# Antibody Edits Against an Actinomycete Acylphosphatase

The target, acylphosphatase from Actinomycetes: MISKRVIASGDVQGVYYRDTCRSTAVRHGVRGWVRNLPDGSVEALFEGEPEAVERLVEWAHEGSPAAFVDDVQIFEQEPGGLEGFEVRPTPTPRR

The starting antibody Fv, with heavy (H:) and light (L:) chains each numbered sequentially: VH: EVQLVQSGAEVKKPGASVKVSCKASGYLLEYDYIHWVRQAPGQGLEWIGGISIKRGRKKYRQKFQGRVTMTADTSTSTVYMELSSLRSEDTAVYYCARSKVIFLGGIPLDIIDVWGQGTLVTVSS VL: DVQVTQSPSSLSASVGDRVTITCRSSQSVSLHTVYRPLSWYLHKPGKAPQLLIYEVSNRFSGVPDRFSGSGSGTDFTLTISSLQPEDFATYYCMQVRRQIYTFGQGTKVEIK

Predicted complex (target, then binder):
Amino acid sequence: MISKRVIASGDVQGVYYRDTCRSTAVRHGVRGWVRNLPDGSVEALFEGEPEAVERLVEWAHEGSPAAFVDDVQIFEQEPGGLEGFEVRPTPTPRR
Amino acid sequence: EVQLVQSGAEVKKPGASVKVSCKASGYLLEYDYIHWVRQAPGQGLEWIGGISIKRGRKKYRQKFQGRVTMTADTSTSTVYMELSSLRSEDTAVYYCARSKVIFLGGIPLDIIDVWGQGTLVTVSS
Amino acid sequence: DVQVTQSPSSLSASVGDRVTITCRSSQSVSLHTVYRPLSWYLHKPGKAPQLLIYEVSNRFSGVPDRFSGSGSGTDFTLTISSLQPEDFATYYCMQVRRQIYTFGQGTKVEIK
């Protein structure tokens, strides 16, 4: 089991990126979440078997049909034991 | 309904440039994308590139990179394709086409559903 | 770059014949996504191209049910179950990957 966090930049919001990400993750048995960030990027966390997680990371460079993905930053982390795959709300900064 | 109307035929000499227009009748959605596809005599369809009319986002096939420029005028819903340094092998019918997102079983898909009438560009000495 | 190859390049057929055209892609259409952006187009001289099939097997609005598409991975097929006089045209498959649109070289269907 591995966990990877990605941040996709480009024209990636308002183009069904999050919905397609969730559908793709479910198809490959990958757990985690995806969300829009305030700066216009999309952040996702993928947890699962190494090969399945790498497929989702590769997908993140493709995006949804209408997306234009310019870059994907990849961060490795310890698995959190997540269940399912969800679309999360855009975070707001705390004071 | 959307219709695409292109500018008229052009005759050019080698080394010149051509600029073809494609006017959309009706409102184009923010995510609509206009493609340019050509067909040289005796050849198949060849995708050149595309542009989002509302976003100015562009993608070109590598072989045309540096020779093609696509622009949009959102106030008139018109897209332009300019091809420079023309050669005889650039003689072709040039089509513009619109793609849009549709949904099949909740899955967003991108399809090309509307085509312009074509513009003949002839490059000859 | 994706390369898309059709077979045959041309064929002759009669009205009523079953016609099969194949399309092979250098890259799998369904590699990493839930969608399969493989489409088929019809093109007649002097006319604009027309969409027939999208997402491998879905007929576009108004396309007769004699047209069907199938396939997976790198190999795809367009079938015309009973050829009609209006079906003599050139047919193209097209694949999309990372916003690059790649047509096959075309298959011309001619009257015998």

Every structure and binding outcome here is a computed prediction, not an experimental measurement.

## Trial 1

Problem: The starting design is our first template. What happens when H:R55I puts isoleucine into CDR-H2?

Solution: The variant ranks far lower. H:Arg55 lies against target Asp11 and forms a salt bridge that uncharged isoleucine cannot supply. That loss is a plausible cause, though the variant yields no reliable pose to inspect.

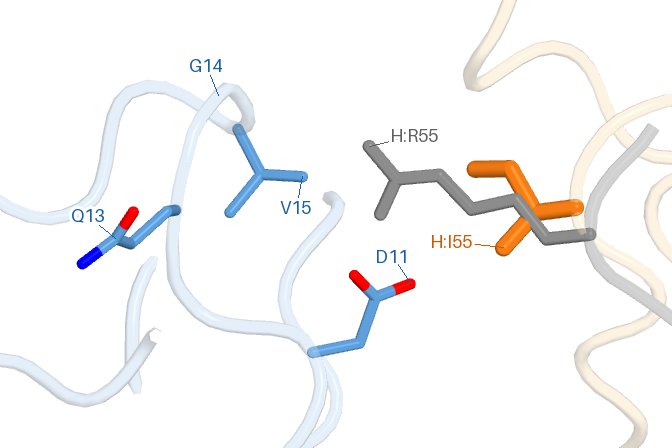
H:R55I overlaid on the template's pose, with the old side chain gray, the new one orange, and target Asp11, Gln13, Gly14 and Val15 blue. Throughout, dashed lines are the polar contacts of just the one model drawn; the discussion ignores those that don't recur across predictions.

## Trial 2

Problem: Does H:L109H, in CDR-H3, make a difference?

Solution: The ranking is essentially unchanged, and the template stays. Leucine and histidine both merely graze target Pro65, so little contact seems to be at stake.

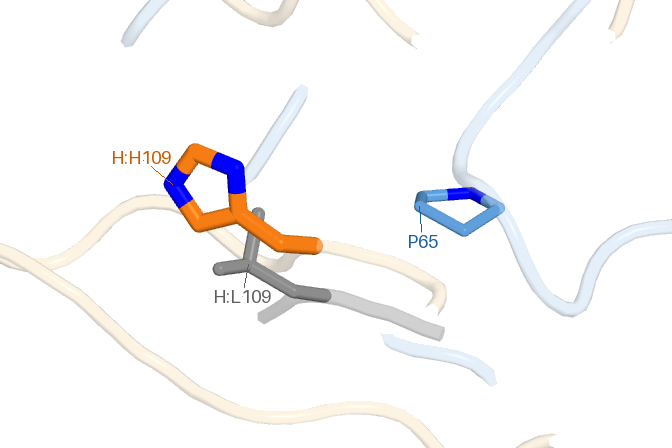
H:L109H beside target Pro65.

## Trial 3

Problem: How does L:T33E, an added negative charge in CDR-L1, fare?

Solution: The calculation strongly disfavors it. L:Thr33 rests against Trp59 on a target helix, while the glutamate variant cannot be placed with confidence. A longer, charged side chain probably suits this aromatic surface poorly.

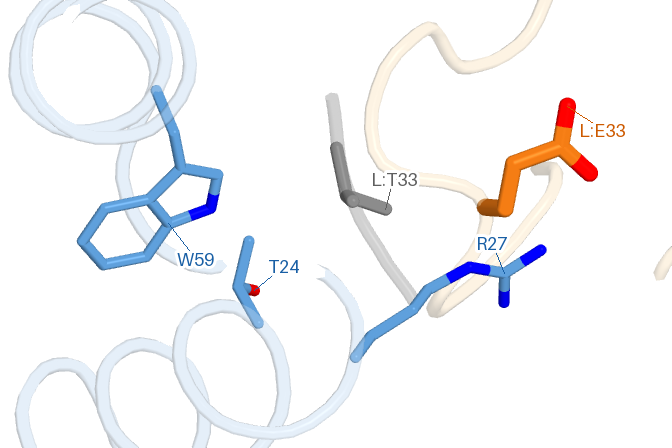
L:T33E overlaid on the template's pose, with target Thr24, Arg27 and Trp59.

## Trial 4

Problem: H:V101I adds a single carbon in CDR-H3. What follows?

Solution: The variant ranks higher and becomes the template. H:Val101 touches target Tyr16, whereas isoleucine settles against Pro65 and Ala66 in another target loop. Its extra reach seems to fit this nonpolar patch.

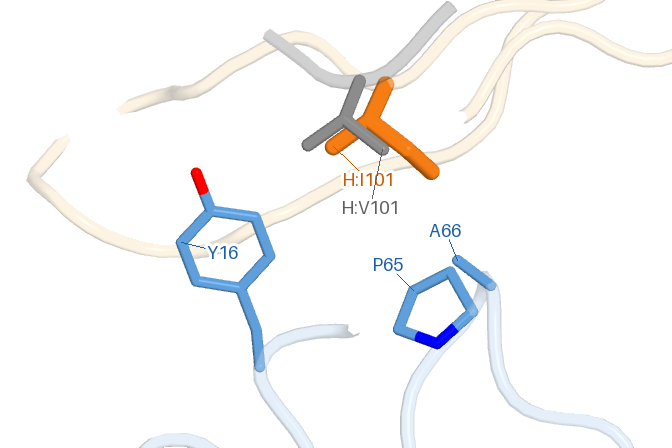
H:V101I with target Tyr16, Pro65 and Ala66.

## Trial 5

Problem: What does L:V34Q do in CDR-L1?

Solution: It ranks lower. L:Val34 sits against Ser23 and Thr24 on a target helix, but glutamine only brushes Ser23 and Arg27. Elsewhere, L:Gln99 loses its hydrogen bond to the backbone of target Pro65, although H:Asp110 gains contact with that proline. Compact valine likely fits the helix better than a flexible amide.

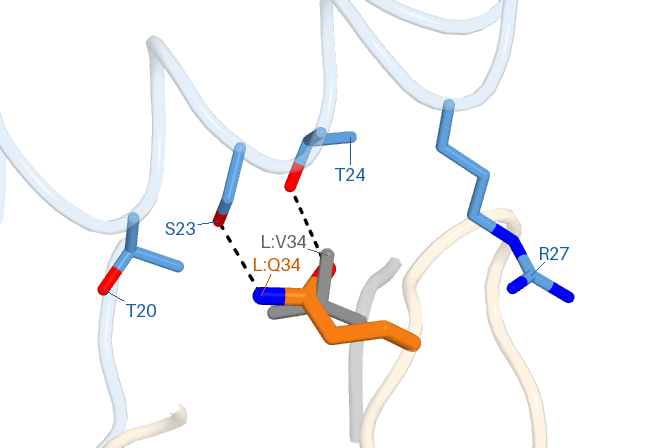
L:V34Q with target Thr20, Ser23, Thr24 and Arg27.

## Trial 6

Problem: Suppose H:I101G removes this CDR-H3 side chain altogether. Where does the design land?

Solution: It ranks far below the template. No dependable pose emerges, but glycine has no side chain to cover target Pro65 and Ala66, and it may also loosen the loop. The order of isoleucine, valine, then glycine suggests that nonpolar bulk matters here.

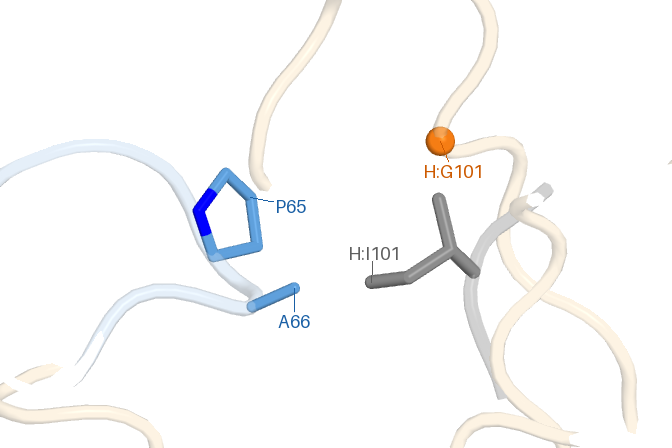
H:I101G with target Pro65 and Ala66.

## Trial 7

Problem: What about glycine in CDR-L1, through L:S30G?

Solution: This edit is favored by the calculation and joins the template. Neither serine nor glycine keeps a consistent contact with the target, and H:Tyr31 loses touch with target Val15. The contacts do not explain the gain.

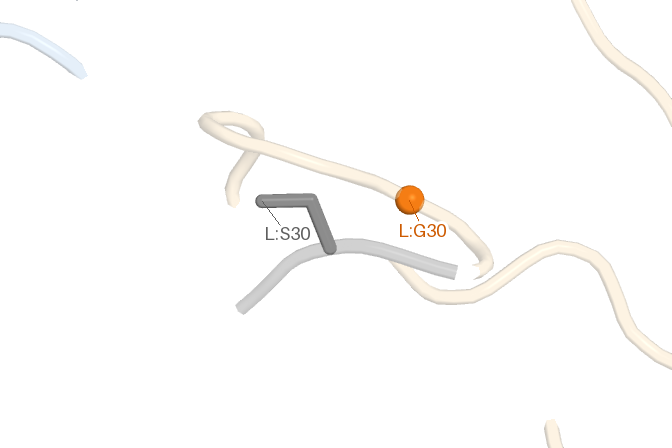
L:S30G with the earlier binder overlaid on the new pose and no target residue near enough to draw.

## Trial 8

Problem: How does the calculation treat L:R98G in CDR-L3?

Solution: The edit is disfavored. L:Arg98 forms a salt bridge with target Glu58 and lies along His61 and Glu62 of the target. Glycine keeps only the backbone hydrogen bond to Glu62, which suggests that arginine's charge and length both serve this acidic helix.

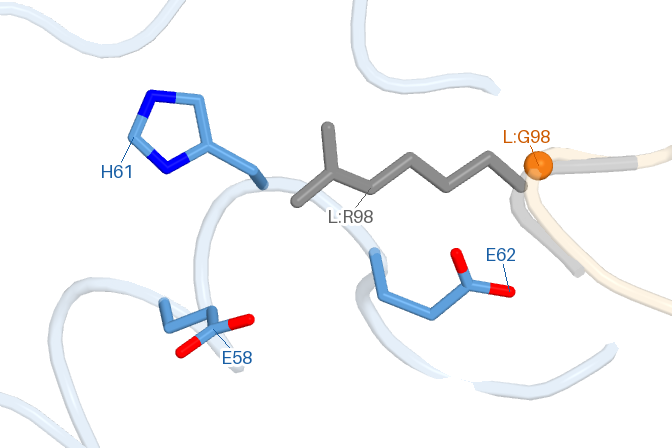
L:R98G with target Glu58, His61 and Glu62.

## Trial 9

Problem: H:Y31L trades a ring for a branched side chain in CDR-H1. What is the result?

Solution: The design ranks higher, and the edit is carried forward. H:Tyr31 contacts target Gly14, while leucine nestles among target Val15, Tyr16 and Ala66. This nonpolar fit between target loops appears to outweigh the packing that H:Arg55 and H:Arg57 lose against target Asp11.

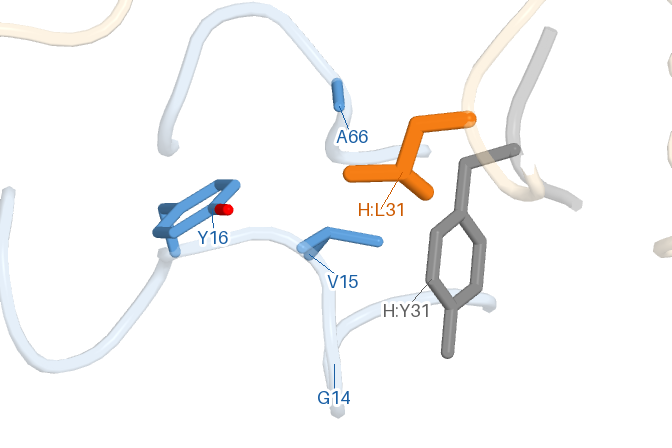
H:Y31L with target Gly14, Val15, Tyr16 and Ala66.

## Trial 10

Problem: What if H:L31F brings back a ring, without the hydroxyl?

Solution: The calculation disfavors it. Phenylalanine gives up leucine's contacts with target Val15, Tyr16 and Ala66 and finds no lasting replacement. H:Lys59 and L:Gln99 also lose packing, though H:Arg57 regains it at target Asp11. With both aromatics ranking below leucine, shape seems to matter beyond hydrophobicity.

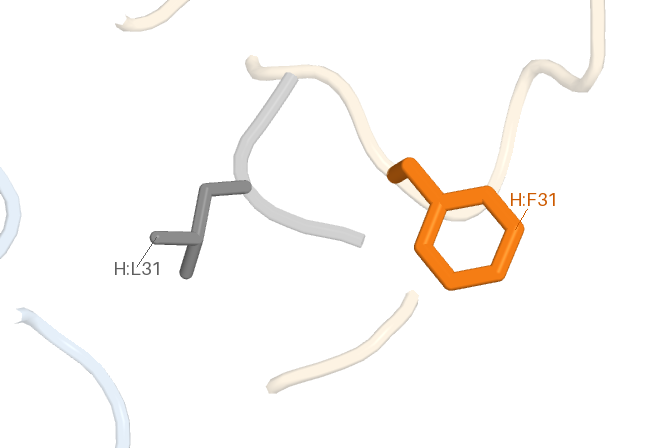
H:L31F with the earlier binder overlaid on the new pose and no target residue near enough to draw.

## Trial 11

Problem: Does shortening a CDR-H3 side chain with H:L109V change anything?

Solution: The variant ranks about level, so leucine stays. Valine skims target Pro65 just as leucine and histidine do, consistent with a position on the rim of the interface.

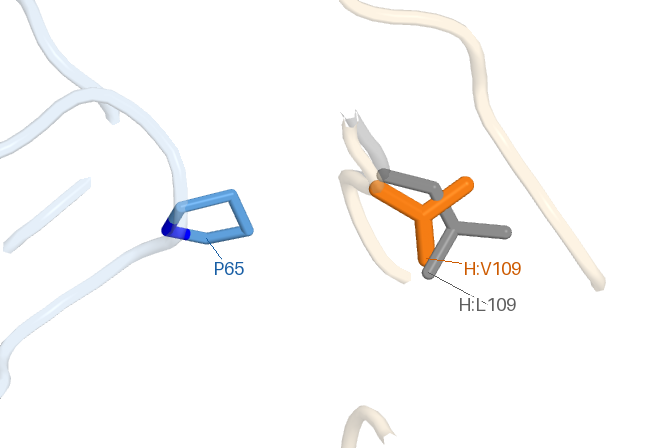
H:L109V beside target Pro65.

## Trial 12

Problem: How does a neutral amide fare in CDR-L3, with L:R98N?

Solution: It is heavily disfavored. Like glycine, asparagine retains the backbone hydrogen bond to target Glu62 but forfeits the Glu58 salt bridge and the packing along His61 and Glu62. Other contacts shift both ways: L:His32, for instance, gains target Trp59 but loses its backbone hydrogen bond to target His28. Polarity alone apparently cannot replace arginine.

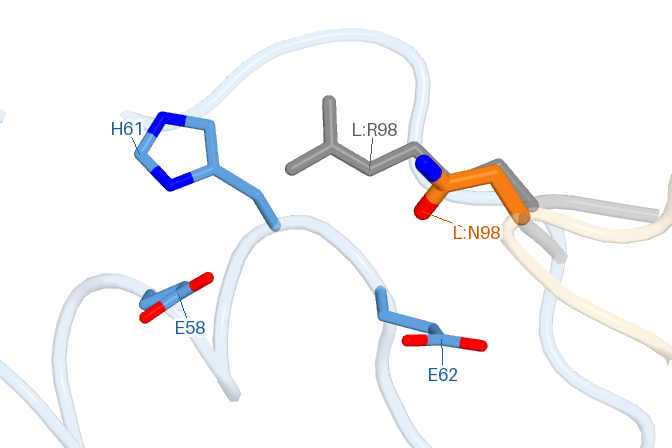
L:R98N with target Glu58, His61 and Glu62.

## Trial 13

Problem: H:R55K swaps one positive residue for another in CDR-H2. How do they compare?

Solution: Lysine ranks lower. H:Arg55 makes a salt bridge with target Asp11 and a hydrogen bond to the backbone of target Gln13, whereas lysine simply leans on Asp11. H:Arg57 takes over the salt bridge, but H:Leu31 loses target Val15 and Tyr16. Arginine's broad guanidinium group probably offers a bonding geometry that lysine lacks.

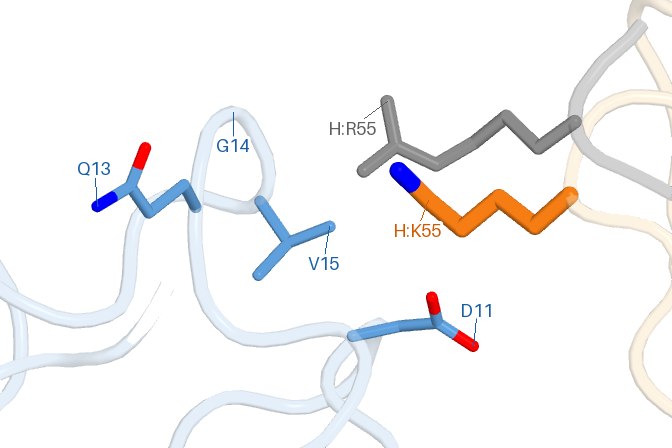
H:R55K with target Asp11, Gln13, Gly14 and Val15.

## Trial 14

Problem: What comes of replacing a CDR-H3 ring through H:F103L?

Solution: The calculation shows no clear preference, and the template keeps phenylalanine. Either residue rests on target Tyr16, which H:Ile101 also reaches in the variant. Nonpolar contact seems sufficient, with or without a ring.

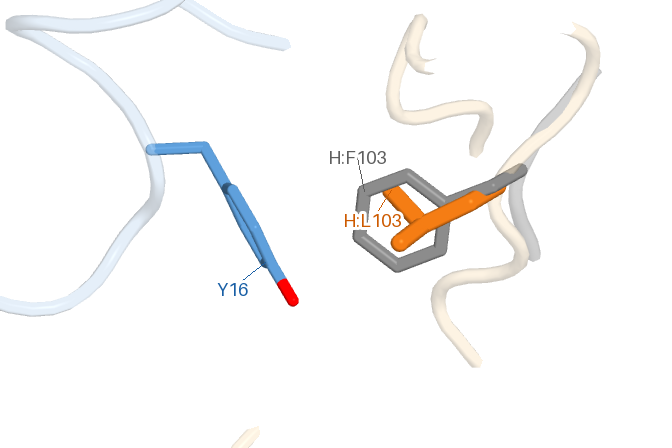
H:F103L beside target Tyr16.

## Trial 15

Problem: Where does H:Y33E, an acid in CDR-H1, leave the design?

Solution: It ranks below the template. H:Tyr33 presses against target Phe68, while glutamate makes only glancing contact with target Pro65, Ala66 and Phe68. Among other shifts, H:Lys59 also leaves Phe68. A carboxylate is presumably a poorer partner for that ring than tyrosine is.

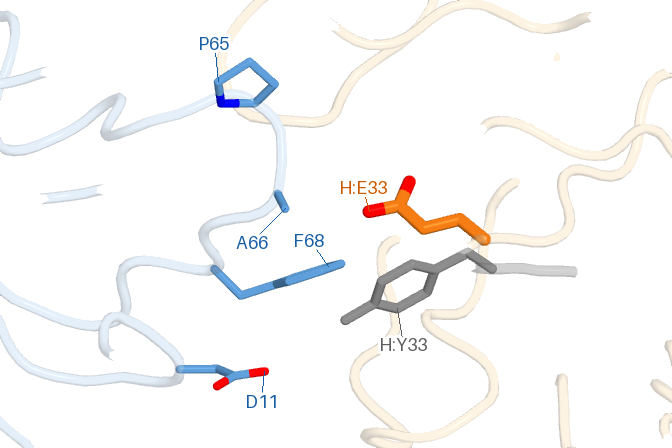
H:Y33E with target Asp11, Pro65, Ala66 and Phe68.

## Trial 16

Problem: What does H:L109R, a positive charge in CDR-H3, do?

Solution: The variant ranks much lower. Arginine loses even leucine's faint contact with target Pro65. H:Leu31 parts from target Val15 and Tyr16, and H:Lys59 from target Phe68, although H:Arg55 and H:Arg57 gain contacts around target Asp11. Since histidine and valine are tolerated, arginine's length or charge may unsettle the wider interface.

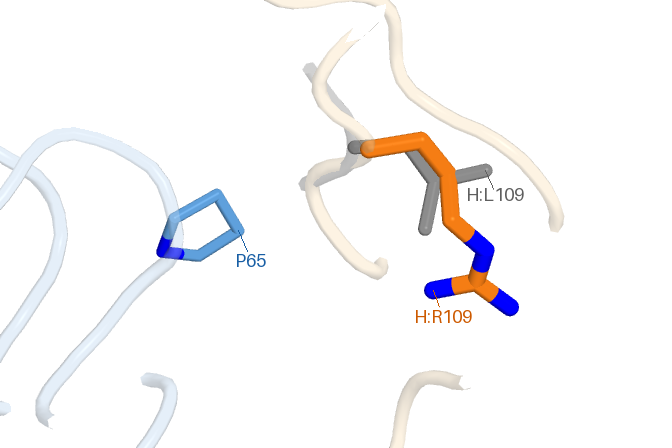
H:L109R with target Pro65.

## The final design

The best design carries H:V101I, L:S30G and H:Y31L. It ranks far higher than the start, and its interface is predicted with confidence.

Its sequence: VH: EVQLVQSGAEVKKPGASVKVSCKASGYLLELDYIHWVRQAPGQGLEWIGGISIKRGRKKYRQKFQGRVTMTADTSTSTVYMELSSLRSEDTAVYYCARSKIIFLGGIPLDIIDVWGQGTLVTVSS VL: DVQVTQSPSSLSASVGDRVTITCRSSQSVGLHTVYRPLSWYLHKPGKAPQLLIYEVSNRFSGVPDRFSGSGSGTDFTLTISSLQPEDFATYYCMQVRRQIYTFGQGTKVEIK

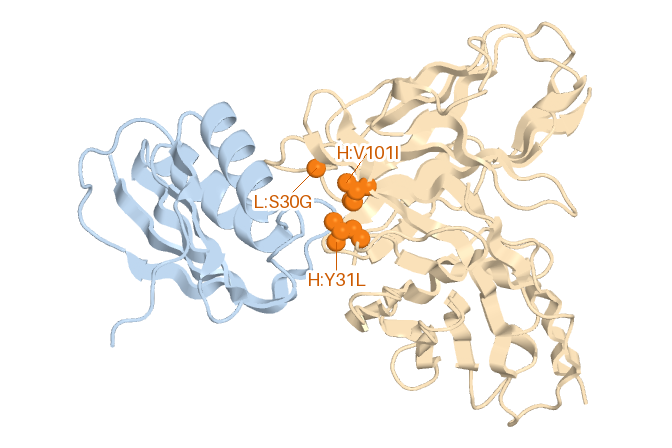
The final complex, with the target pale blue, the binder pale orange, and the changes H:Y31L, H:V101I and L:S30G as orange spheres.

## What this target wants

Against the target loops bearing Val15, Tyr16 and Ala66, the predictions favor branched nonpolar side chains, namely H:Leu31 and H:Ile101. Phenylalanine or leucine serves at H:103, and aromatic H:Tyr33 is preferred beside target Phe68. Along the target helices, they favor compact L:Thr33 and L:Val34. Nearby L:Gly30 is also preferred, for reasons the contacts leave open.

At the acidic sites, the predictions favor arginine: H:Arg55 for target Asp11, where even lysine falls short, and L:Arg98 for target Glu58.

They disfavor replacing either arginine, placing rings at H:31, stripping the side chain from H:101, putting glutamate at H:33 or L:33, and using glutamine at L:34. They also weigh against arginine at H:109, showing that a position with little contact of its own can still cost predicted binding.